# An antibody Fv against a Bacillota resolvase

The binder covers a largely helical face of a resolvase protein from Bacillota. One helix offers charged and polar side chains beside an exposed phenylalanine, with a loop at either end. A second helix and the edge of a sheet flank it.

Target sequence: MSSVKFGYMRVSTFDQNLDRQEQQLKEVGCEQIFYEKITGTKRDRPELNRMLEFLRPGDTVIVTDLTRLSCSTKDLLEITELIATKGAHLQSLKES

Starting Fv: VH: QVQLQQSGPELVRPGASVKMSCKASGYKFTFYGIHWVKQRPGQALEWIGMIESLSGYETLNQKFRGKATLNVDKSSNTAYMQLSSLTSEDSAVYYCARLWGAQNYWGQGTTLTVSS VL: DIQMTQSPASLSASVGETVTITCRASENISDYFTWYQQKQGKSPQLLVYNANSLFEGVPSRFSGSGSGTQFSLKINSLQPEDFGGYFCQHEDPYGVTFGGGTKLEVK

A model of the two together, with the target as the first chain:
């Protein structure tokens, strides 16, 4: 069974705590971190979708808080269902 | 039961375009991307690209940029590939597939013949 | 771009022999690696996923091994139905690369 820990970060030019967030993900054992660049009006999240596509049963997705996955409740529930359907786990460092 | 059903064979002239389809069933279409693969007779498989079924975001092999365009229609659970400016080098069987680990499913293939 | 070098390109063997087909990746791909069988005129059929996991229904005479850059498919005691094409594949979040293939023919 796979046990890879994937980190996901959303990055922007205004986030002054990026190094700390990345270090938090590395400290909990993320083997690969996907970095999503936030650009204006685009809703494309190719890094999130690539990470989700790549999940195997037993893998864990780790974020510093759930808003890094989505600010929309509907979208977050759908992402959570997708992760579960693939036999993977979601961990938020803030929401535990 | 997961199935990928591809459209029927195509016979086209050089310079034309063709659009082929891949209809998915037996799973939640938006949770898995669709890959497209080319195989000329007696040749190896070539990855063309993939499309994310949820977002419609395409990722193409550099070799096929300008040649292939990928799309999805979520309402019909169908992925599409258009090939443009066809030449005899485009004559091949084209597969759609869901790849990655045990979640590996292939369509039956669509044969494209480009002939004058 | 990751290159997948598959060898041999063709292989002749008799029923009952044991054969090994190899693929080498140009960089470390961990166990994100797949073996397929392909009969002429048919779509690929999954044999081994995650480098060494045998797909459900595939005979136990097939086995995959390797990690990182070197991968092998071993077929013990060949049966008549085992002759045909074999391909390896690497997958990652940004793309897919196939090996050049191996044609396994009856001697």
């Amino acid at each position: 069974m796979s046990s890879v820990k994937f980190g996901y970060m959303r990055v922007s030019t205004f986030d002054q705590n990026l190094d700390r967030q990345e270090q938090q993900l590395k400290e909990v054992g993320c083997e690969q971190i996907f970095y999503e660049k936030i650009t204006g009006t685009k809703r494309d999240r190719p890094e999130l979708n690539r990470m989700l596509e790549f999940l195997r049963p037993g893998d864990t997705v780790i974020v510093t808080d759930l808003t890094r996955l989505s600010c929309s409740t509907k979208d977050l529930l759908e992402i959570t269902e997708l992760i579960a359907t693939k036999g993977a786990h979601l961990q938020s460092l803030k929401e535990s | 039961q997961v199935q990928l059903q591809q459209s029927g064979p195509e016979l086209v002239r050089p310079g034309a375009s063709v659009k082929m389809s891949c209809k998915a069933s037996g799973y939640k279409f938006t949770f898995y991307g669709i890959h497209w693969v080319k195989q000329r007779p007696g040749q190896a498989l070539e990855w063309i690209g993939m499309i994310e079924s949820l977002s419609g975001y395409e990722t193409l092999n550099q070799k096929f940029r300008g040649k292939a365009t990928l799309n999805v229609d979520k309402s019909s659970n169908t992925a599409y590939m258009q090939l443009s400016s066809l030449t005899s080098e485009d004559s091949a069987v084209y597969y759609c597939a869901r790849l990655w680990g045990a979640q590996n499913y292939w369509g039956q293939g669509t044969t494209l013949t480009v002939s004058s | 771009d990751i290159q997948m070098t598959q060898s041999p390109a063709s292989l002749s063997a008799s029923v009952g022999e044991t054969v090994t087909i190899t693929c080498r990746a140009s960089e470390n791909i961990s166990d994100y690696f797949t073996w397929y069988q392909q009969k002429q005129g048919k779509s690929p059929q999954l044999l081994v996923y995650n480098a060494n996991s045998l797909f459900e229904g595939v005979p136990s005479r097939f086995s995959g091994s390797g990690s990182g850059t070197q991968f092998s498919l071993k077929i013990n005691s060949l049966q008549p139905e085992d002759f045909g094409g074999y391909f390896c594949q690497h997958e990652d979040p940004y793309g897919v690369t196939f090996g050049g293939g191996t044609k396994l023919e009856v001697k």

All binding outcomes here, like the structures behind them, come from computational prediction and have not been measured. Binder residues are marked HC (heavy chain) or LC (light chain), unmarked residues belong to the target, and numbering is sequential along each chain. Each mutant is built on and compared with the parent sequence, meaning the best design up to that point.

## CDR-H1 and CDR-H2 along the helices

Introduce HC T30N + Y32W + Y57K and the prediction is a large decline in binding. HC position 30 makes no steady contact either way, and HC W32 rests against K86 as the tyrosine does. HC Y57 lies against D44 and P46, but the lysine finds no lasting partner, and hydrogen bonds from HC E52 to N49 and LC Y94 to E47 disappear. Losing the ring may matter, though the substitutions cannot be separated.

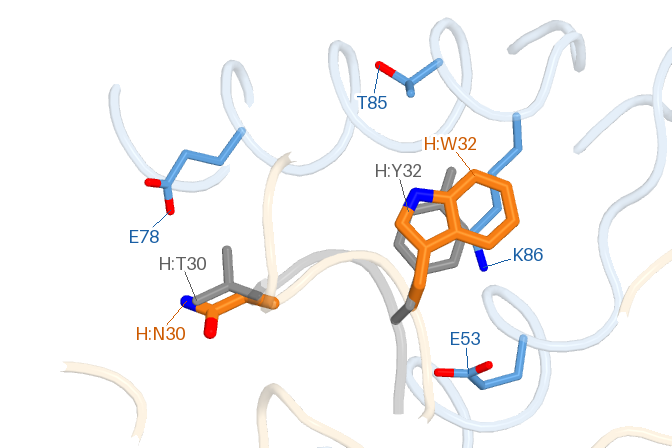
HC Y32W and T30N near target E53, E78, T85 and K86, with old side chains gray, new ones orange and target residues blue. Only one of the repeated predictions is pictured each time, with dashes for its possible hydrogen bonds; the discussion ignores those that don't recur across predictions.

Relative to the parent sequence, HC M50R + S55G makes the predicted interaction stronger. HC M50 has no steady contact, whereas the arginine forms a salt bridge with E53, despite coming close to the like charge of target R50. HC G55 only grazes D44 and N49, much as the serine grazes N49. The salt bridge is a plausible contributor, but glycine's backbone freedom could also help. Both substitutions join the parent sequence.

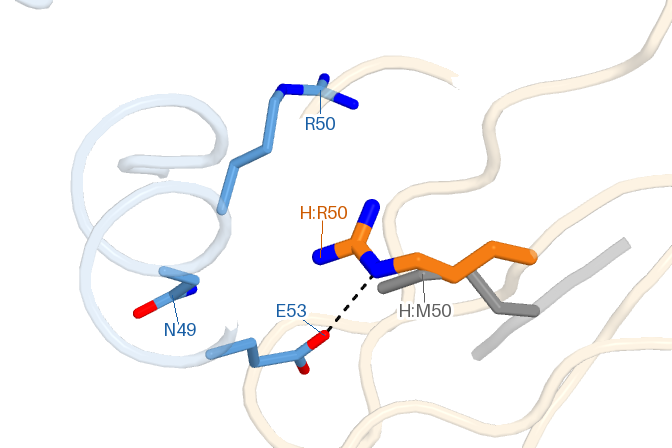
HC M50R with target N49, R50 and E53.

As for HC G33Y + LC D92Y, the mutant is predicted to bind far worse. No reliable bound arrangement emerges. In the parent, HC G33 hydrogen-bonds to E53 through its backbone, and LC D92 just brushes target F54. A backbone that close to the helix probably leaves little room for a ring.

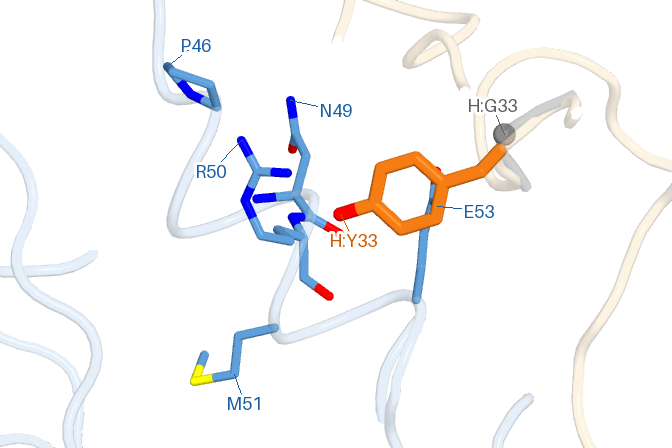
HC G33Y laid onto the earlier design's pose, with target N49, R50 and E53.

## The light chain edge and the CDR-H2 tip

Were the binder to take on LC D31W + P93L + Y94N, the predicted result would be a large loss of binding. The pose shifts. LC W31 gives up the salt bridge with R56 and settles on V4, F6, Q32 and target F54. LC L93 keeps the proline's contacts with F34 and F54 and adds Q32, but loses R50. LC N94 replaces neither the tyrosine's hydrogen bond to E47 nor its packing against E47 and R50. The added nonpolar contact apparently cannot make up for these losses.

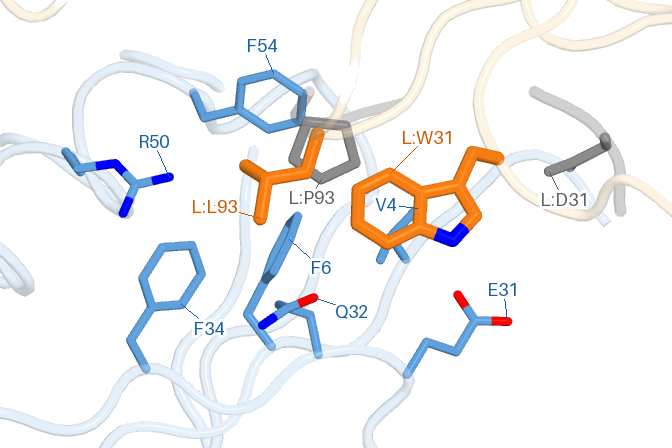
LC P93L and D31W, with the old binder laid onto the new pose, near target V4, F6, Q32, F34 and F54.

For HC L54S + Y57F + LC D31N, we expect weaker binding than the parent's. HC position 54 remains at the fringe of N49, and HC F57 keeps the contact with P46 while adding D44. LC N31 reduces the salt bridge with R56 to a neutral hydrogen bond. That lost charge pairing is a likely cost, even though LC Y32 gains a hydrogen bond to R56.

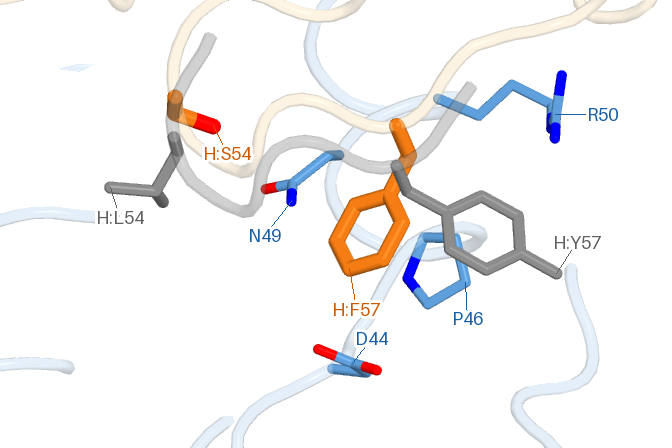
HC Y57F and L54S with target D44, P46, N49 and R50.

One would expect HC Y32F + L54F + G101T to bind more tightly than the parent. Where HC L54 hardly reaches N49, the phenylalanine nestles among L52, E78, I79 and L82, a mostly nonpolar patch between the helices that suits a large ring. HC F32 adds T85 to the tyrosine's contact with K86, and HC T101 meets R56, where glycine has no steady contact. The hydrogen bond to N49 passes from HC E52 to the HC G55 backbone. Each substitution may contribute, and all are carried forward.

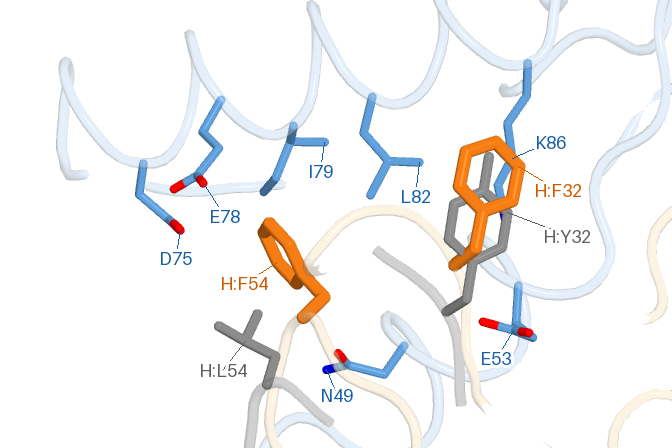
HC L54F and Y32F with target E78, I79, L82 and K86.

## Around E53, R56 and the second helix

Introduce HC K28R + W100Q + LC E91K and the prediction is no real shift in binding. HC R28 forms a salt bridge with E81, which the lysine does not hold in this parent. LC K91 pairs with E53 and hydrogen-bonds to its backbone, whereas the glutamate only skims target F54. HC Q100 keeps the hydrogen bond to the L55 backbone but sheds the tryptophan's packing against L55, P57 and K86. Gains and losses may cancel, or all may be minor. The parent stays.

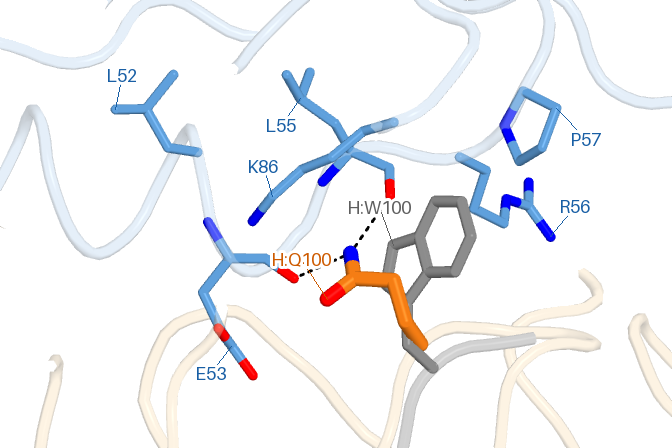
HC W100Q with target L55, R56, P57 and K86.

Relative to the parent sequence, HC F32H + LC N50Q + P93A weakens the modelled interaction. HC H32 keeps K86 but loses T85, and the HC F31 backbone no longer bonds to K86. LC Q50 still touches R56 but lacks the asparagine's hydrogen bond, perhaps because the longer side chain misplaces its amide. LC A93 retains F34 and target F54 and adds R50, so any cost there is not evident from contacts.

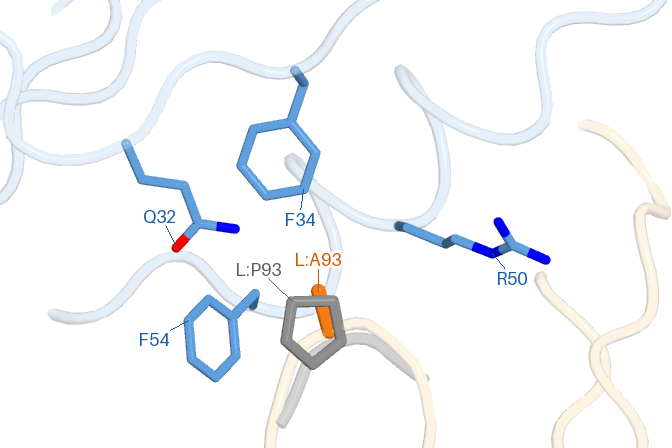
LC P93A with target Q32, F34, R50 and F54.

As for HC F31P + LC Y32K, the mutant is predicted to bind worse. HC P31 touches L82, T85 and K86, but loses E78, E81 and the backbone hydrogen bond to K86. LC K32 keeps the tyrosine's contacts with target F54 and R56 and bonds to the F54 backbone, yet it brings a positive charge beside R56. That charge, or proline's constraint on CDR-H1, could explain the decline.

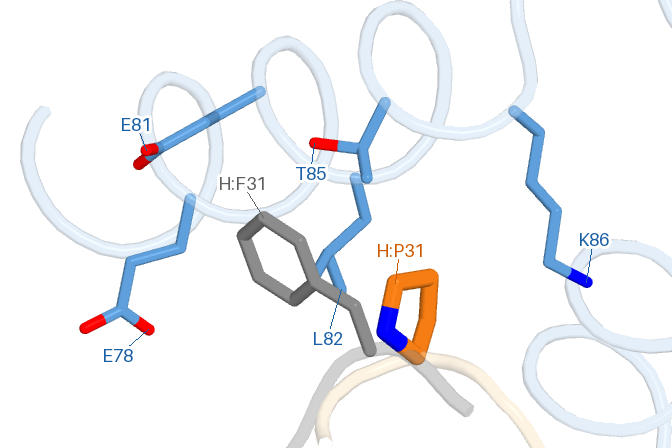
HC F31P with target E78, E81, L82, T85 and K86.

Were the binder to take on LC N50L + E91W, the expected result would be a large loss of binding. LC L50 sits against R56 but cannot hydrogen-bond to it as asparagine does. LC W91 turns a glancing contact with target F54 into real packing, while HC F54 loses L52 and L82. The added bulk may be disturbing the fit across the interface.

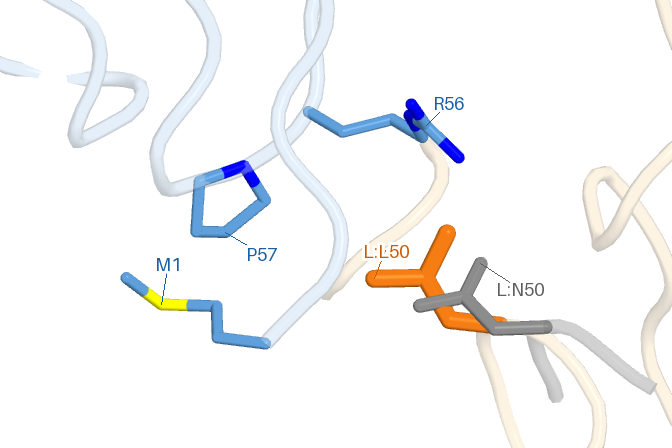
LC N50L with target M1, R56 and P57.

## Aromatic residues at the rim

For HC Y57F + W100Q, we expect binding on par with the parent's. HC F57 covers D44, R45, P46 and N49 like the tyrosine, without its hydrogen bond to the R45 backbone. HC Q100 again keeps the bond to L55 while losing the tryptophan's packing. Neither the hydroxyl nor the indole seems essential, which also points away from HC Y57F as the cause of the earlier decline. The parent is retained.

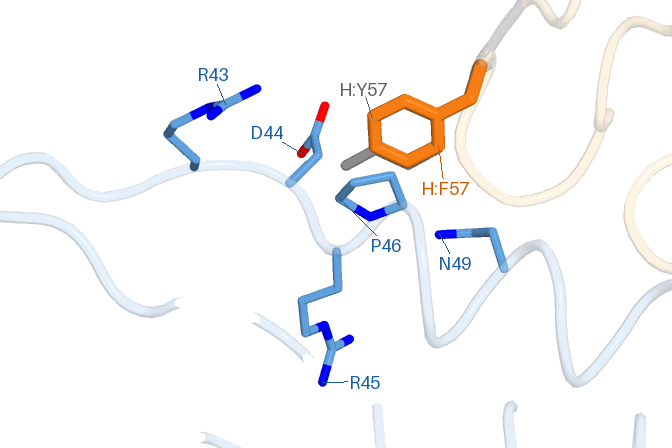
HC Y57F with target D44, R45, P46 and N49.

One would expect HC T30R + F31L + LC Y94V to bind far more weakly than the parent. HC R30 gains a salt bridge with E81, where threonine merely skirts E78 and L82. HC L31 keeps only L82 and T85, and HC F54 loses L52 and E78. LC V94 still meets R50 but loses both the packing and the hydrogen bond at E47, suggesting that tyrosine's reach and hydroxyl are useful there.

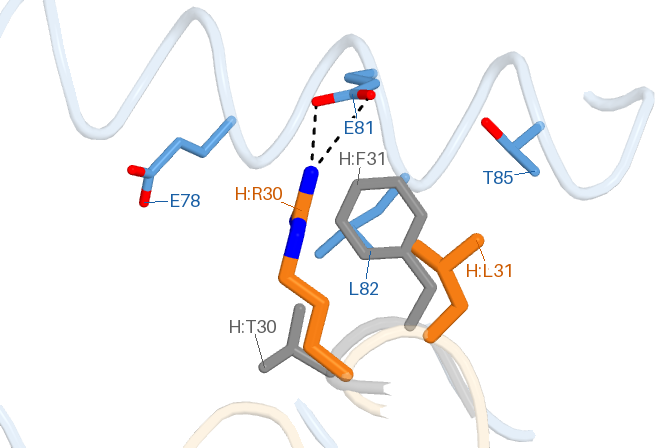
HC F31L and T30R with target E78, E81, L82 and T85.

## CDR-H2 against N49 and E53

Introduce HC R50M + E52Q + LC F33L and predicted binding barely moves. HC M50 lies against E53, as the arginine does in this parent, without the like charge near target R50. HC Q52 keeps the contact with N49 and adds a hydrogen bond to its backbone. LC position 33 makes no steady contact either way. The arginine therefore looks dispensable in this setting, though the parent stays.

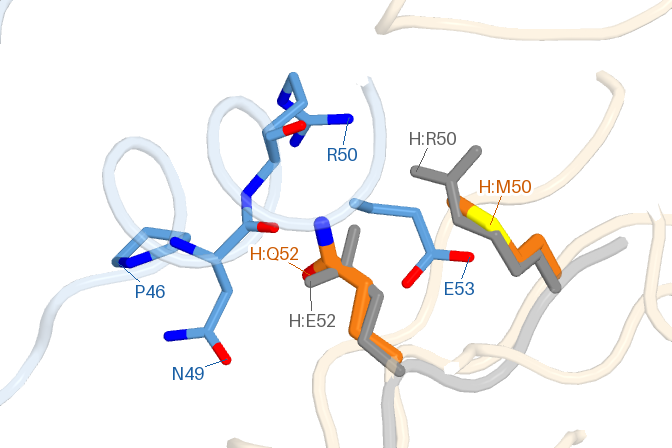
HC E52Q and R50M with target P46, N49, R50 and E53.

Relative to the parent sequence, HC F31S + H35G + Y57T makes the computed interaction neither stronger nor weaker. HC S31 gives up the ring's broad packing and the bond to K86, and HC G35 loses a faint contact with E53. HC T57 drops D44 and R45 but stays on P46 and N49, hydrogen-bonding to the latter. The contacts do not explain why so much can go at so little cost. The parent is unchanged.

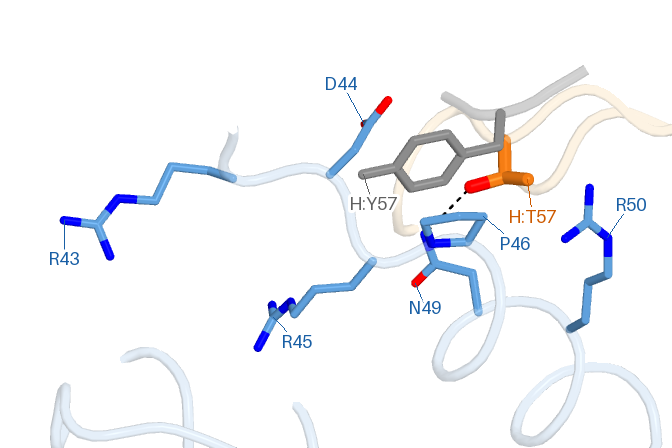
HC Y57T with target D44, R45, P46 and N49.

## CDR-H1 and CDR-L3 on either flank

As for HC F31Y + LC Y32V + P93N, the mutant is predicted to bind far worse. It cannot be placed reliably, so its contacts are unknown. In the parent, HC F31 lies along the second helix, LC Y32 covers target F54 and R56, and LC P93 meets F34 and F54. Shrinking one of these light chain residues and making the other polar may undo the packing around F54.

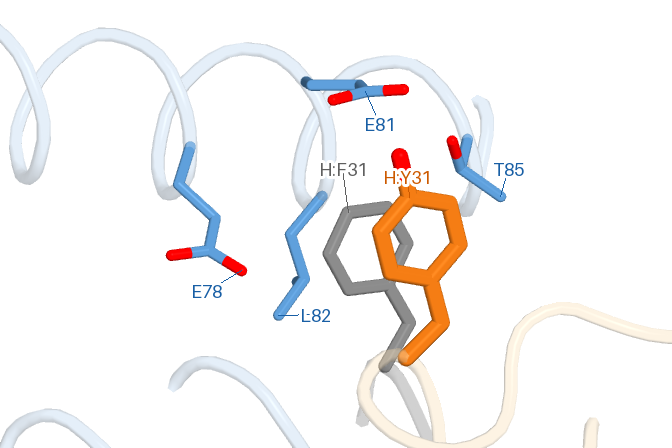
HC F31Y laid onto the earlier design's pose, with target E78, E81, L82 and T85.

Were the binder to take on HC F31L + G33D + LC Y94H, the predicted result would be a large loss of binding. Again there is no dependable pose. Aspartate at HC position 33 would add bulk and negative charge where glycine's backbone bonds to E53, and histidine at LC position 94 may fall short of E47. Either seems a likelier cause than HC F31L, since serine is tolerated there.

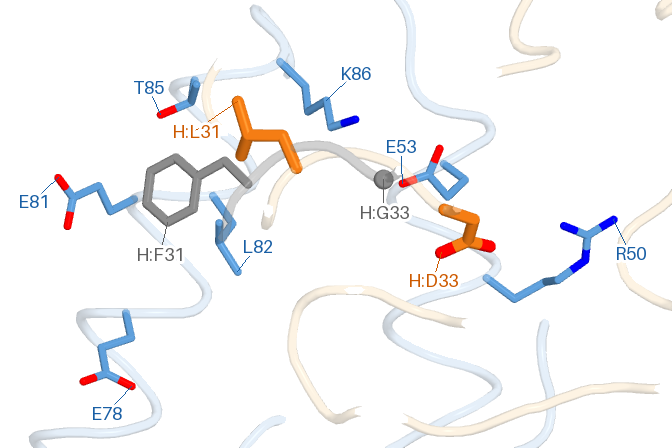
HC F31L and G33D with target R50, E53, E81, L82 and T85.

For HC F31Y + F54M + LC D92N, we expect about the same binding as the parent's. HC Y31 keeps L82, T85 and the backbone bond to K86, though not E78 or E81, which suggests that the earlier HC F31Y mutant suffers from its light chain substitutions. HC M54 retains only L82 of the ring's partners, and LC position 92 still just brushes target F54. New hydrogen bonds from HC Y57 to D44 and the LC P93 backbone to R50 may compensate. The parent stays.

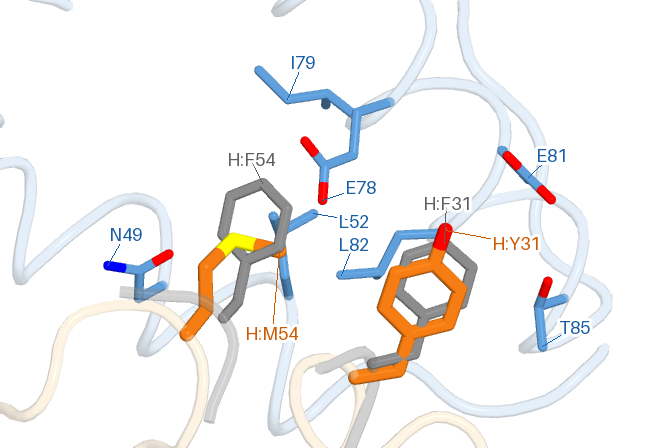
HC F31Y and F54M with target L52, E78, I79, L82 and T85.

## The resulting interface

The best design carries HC Y32F + M50R + L54F + S55G + G101T with the light chain unchanged. It is predicted to bind far better than the starting Fv, and its interface is modelled with confidence.

Final Fv: VH: QVQLQQSGPELVRPGASVKMSCKASGYKFTFFGIHWVKQRPGQALEWIGRIESFGGYETLNQKFRGKATLNVDKSSNTAYMQLSSLTSEDSAVYYCARLWTAQNYWGQGTTLTVSS VL: DIQMTQSPASLSASVGETVTITCRASENISDYFTWYQQKQGKSPQLLVYNANSLFEGVPSRFSGSGSGTQFSLKINSLQPEDFGGYFCQHEDPYGVTFGGGTKLEVK

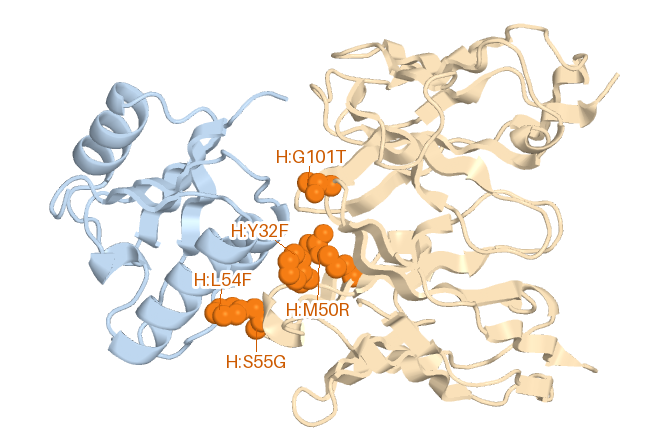
The whole final complex, with the target pale blue, the binder pale orange and side chains that differ from the start as orange spheres.

Because substitutions come in groups, the preferences at single positions are inferences. The predictions favor glycine at HC position 33, with its backbone bonded to E53, and a large nonpolar side chain at HC position 54 reaching toward L82. Phenylalanine covers that patch most fully, and methionine is tolerated. HC F32 against T85 and K86, HC G55 at N49 and HC T101 at R56 accompany the predicted gains.

On the light chain, the predictions favor an acid at position 31 and asparagine at position 50 to hold R56, tyrosine at position 32 and proline at position 93 around target F54, and tyrosine at position 94 to reach E47 and R50. Every mutant altering one of these residues is predicted to bind worse.

There is more latitude at HC positions 31, 50, 57 and 100, where serine, methionine, threonine and glutamine, respectively, each appear in a mutant modelled to match its parent. Extra salt bridges to E81 bring no evident benefit. The predictions argue against bulk or negative charge at HC position 33, against giving up the polar partners of R56 and E47, and against crowding the light chain side with tryptophan.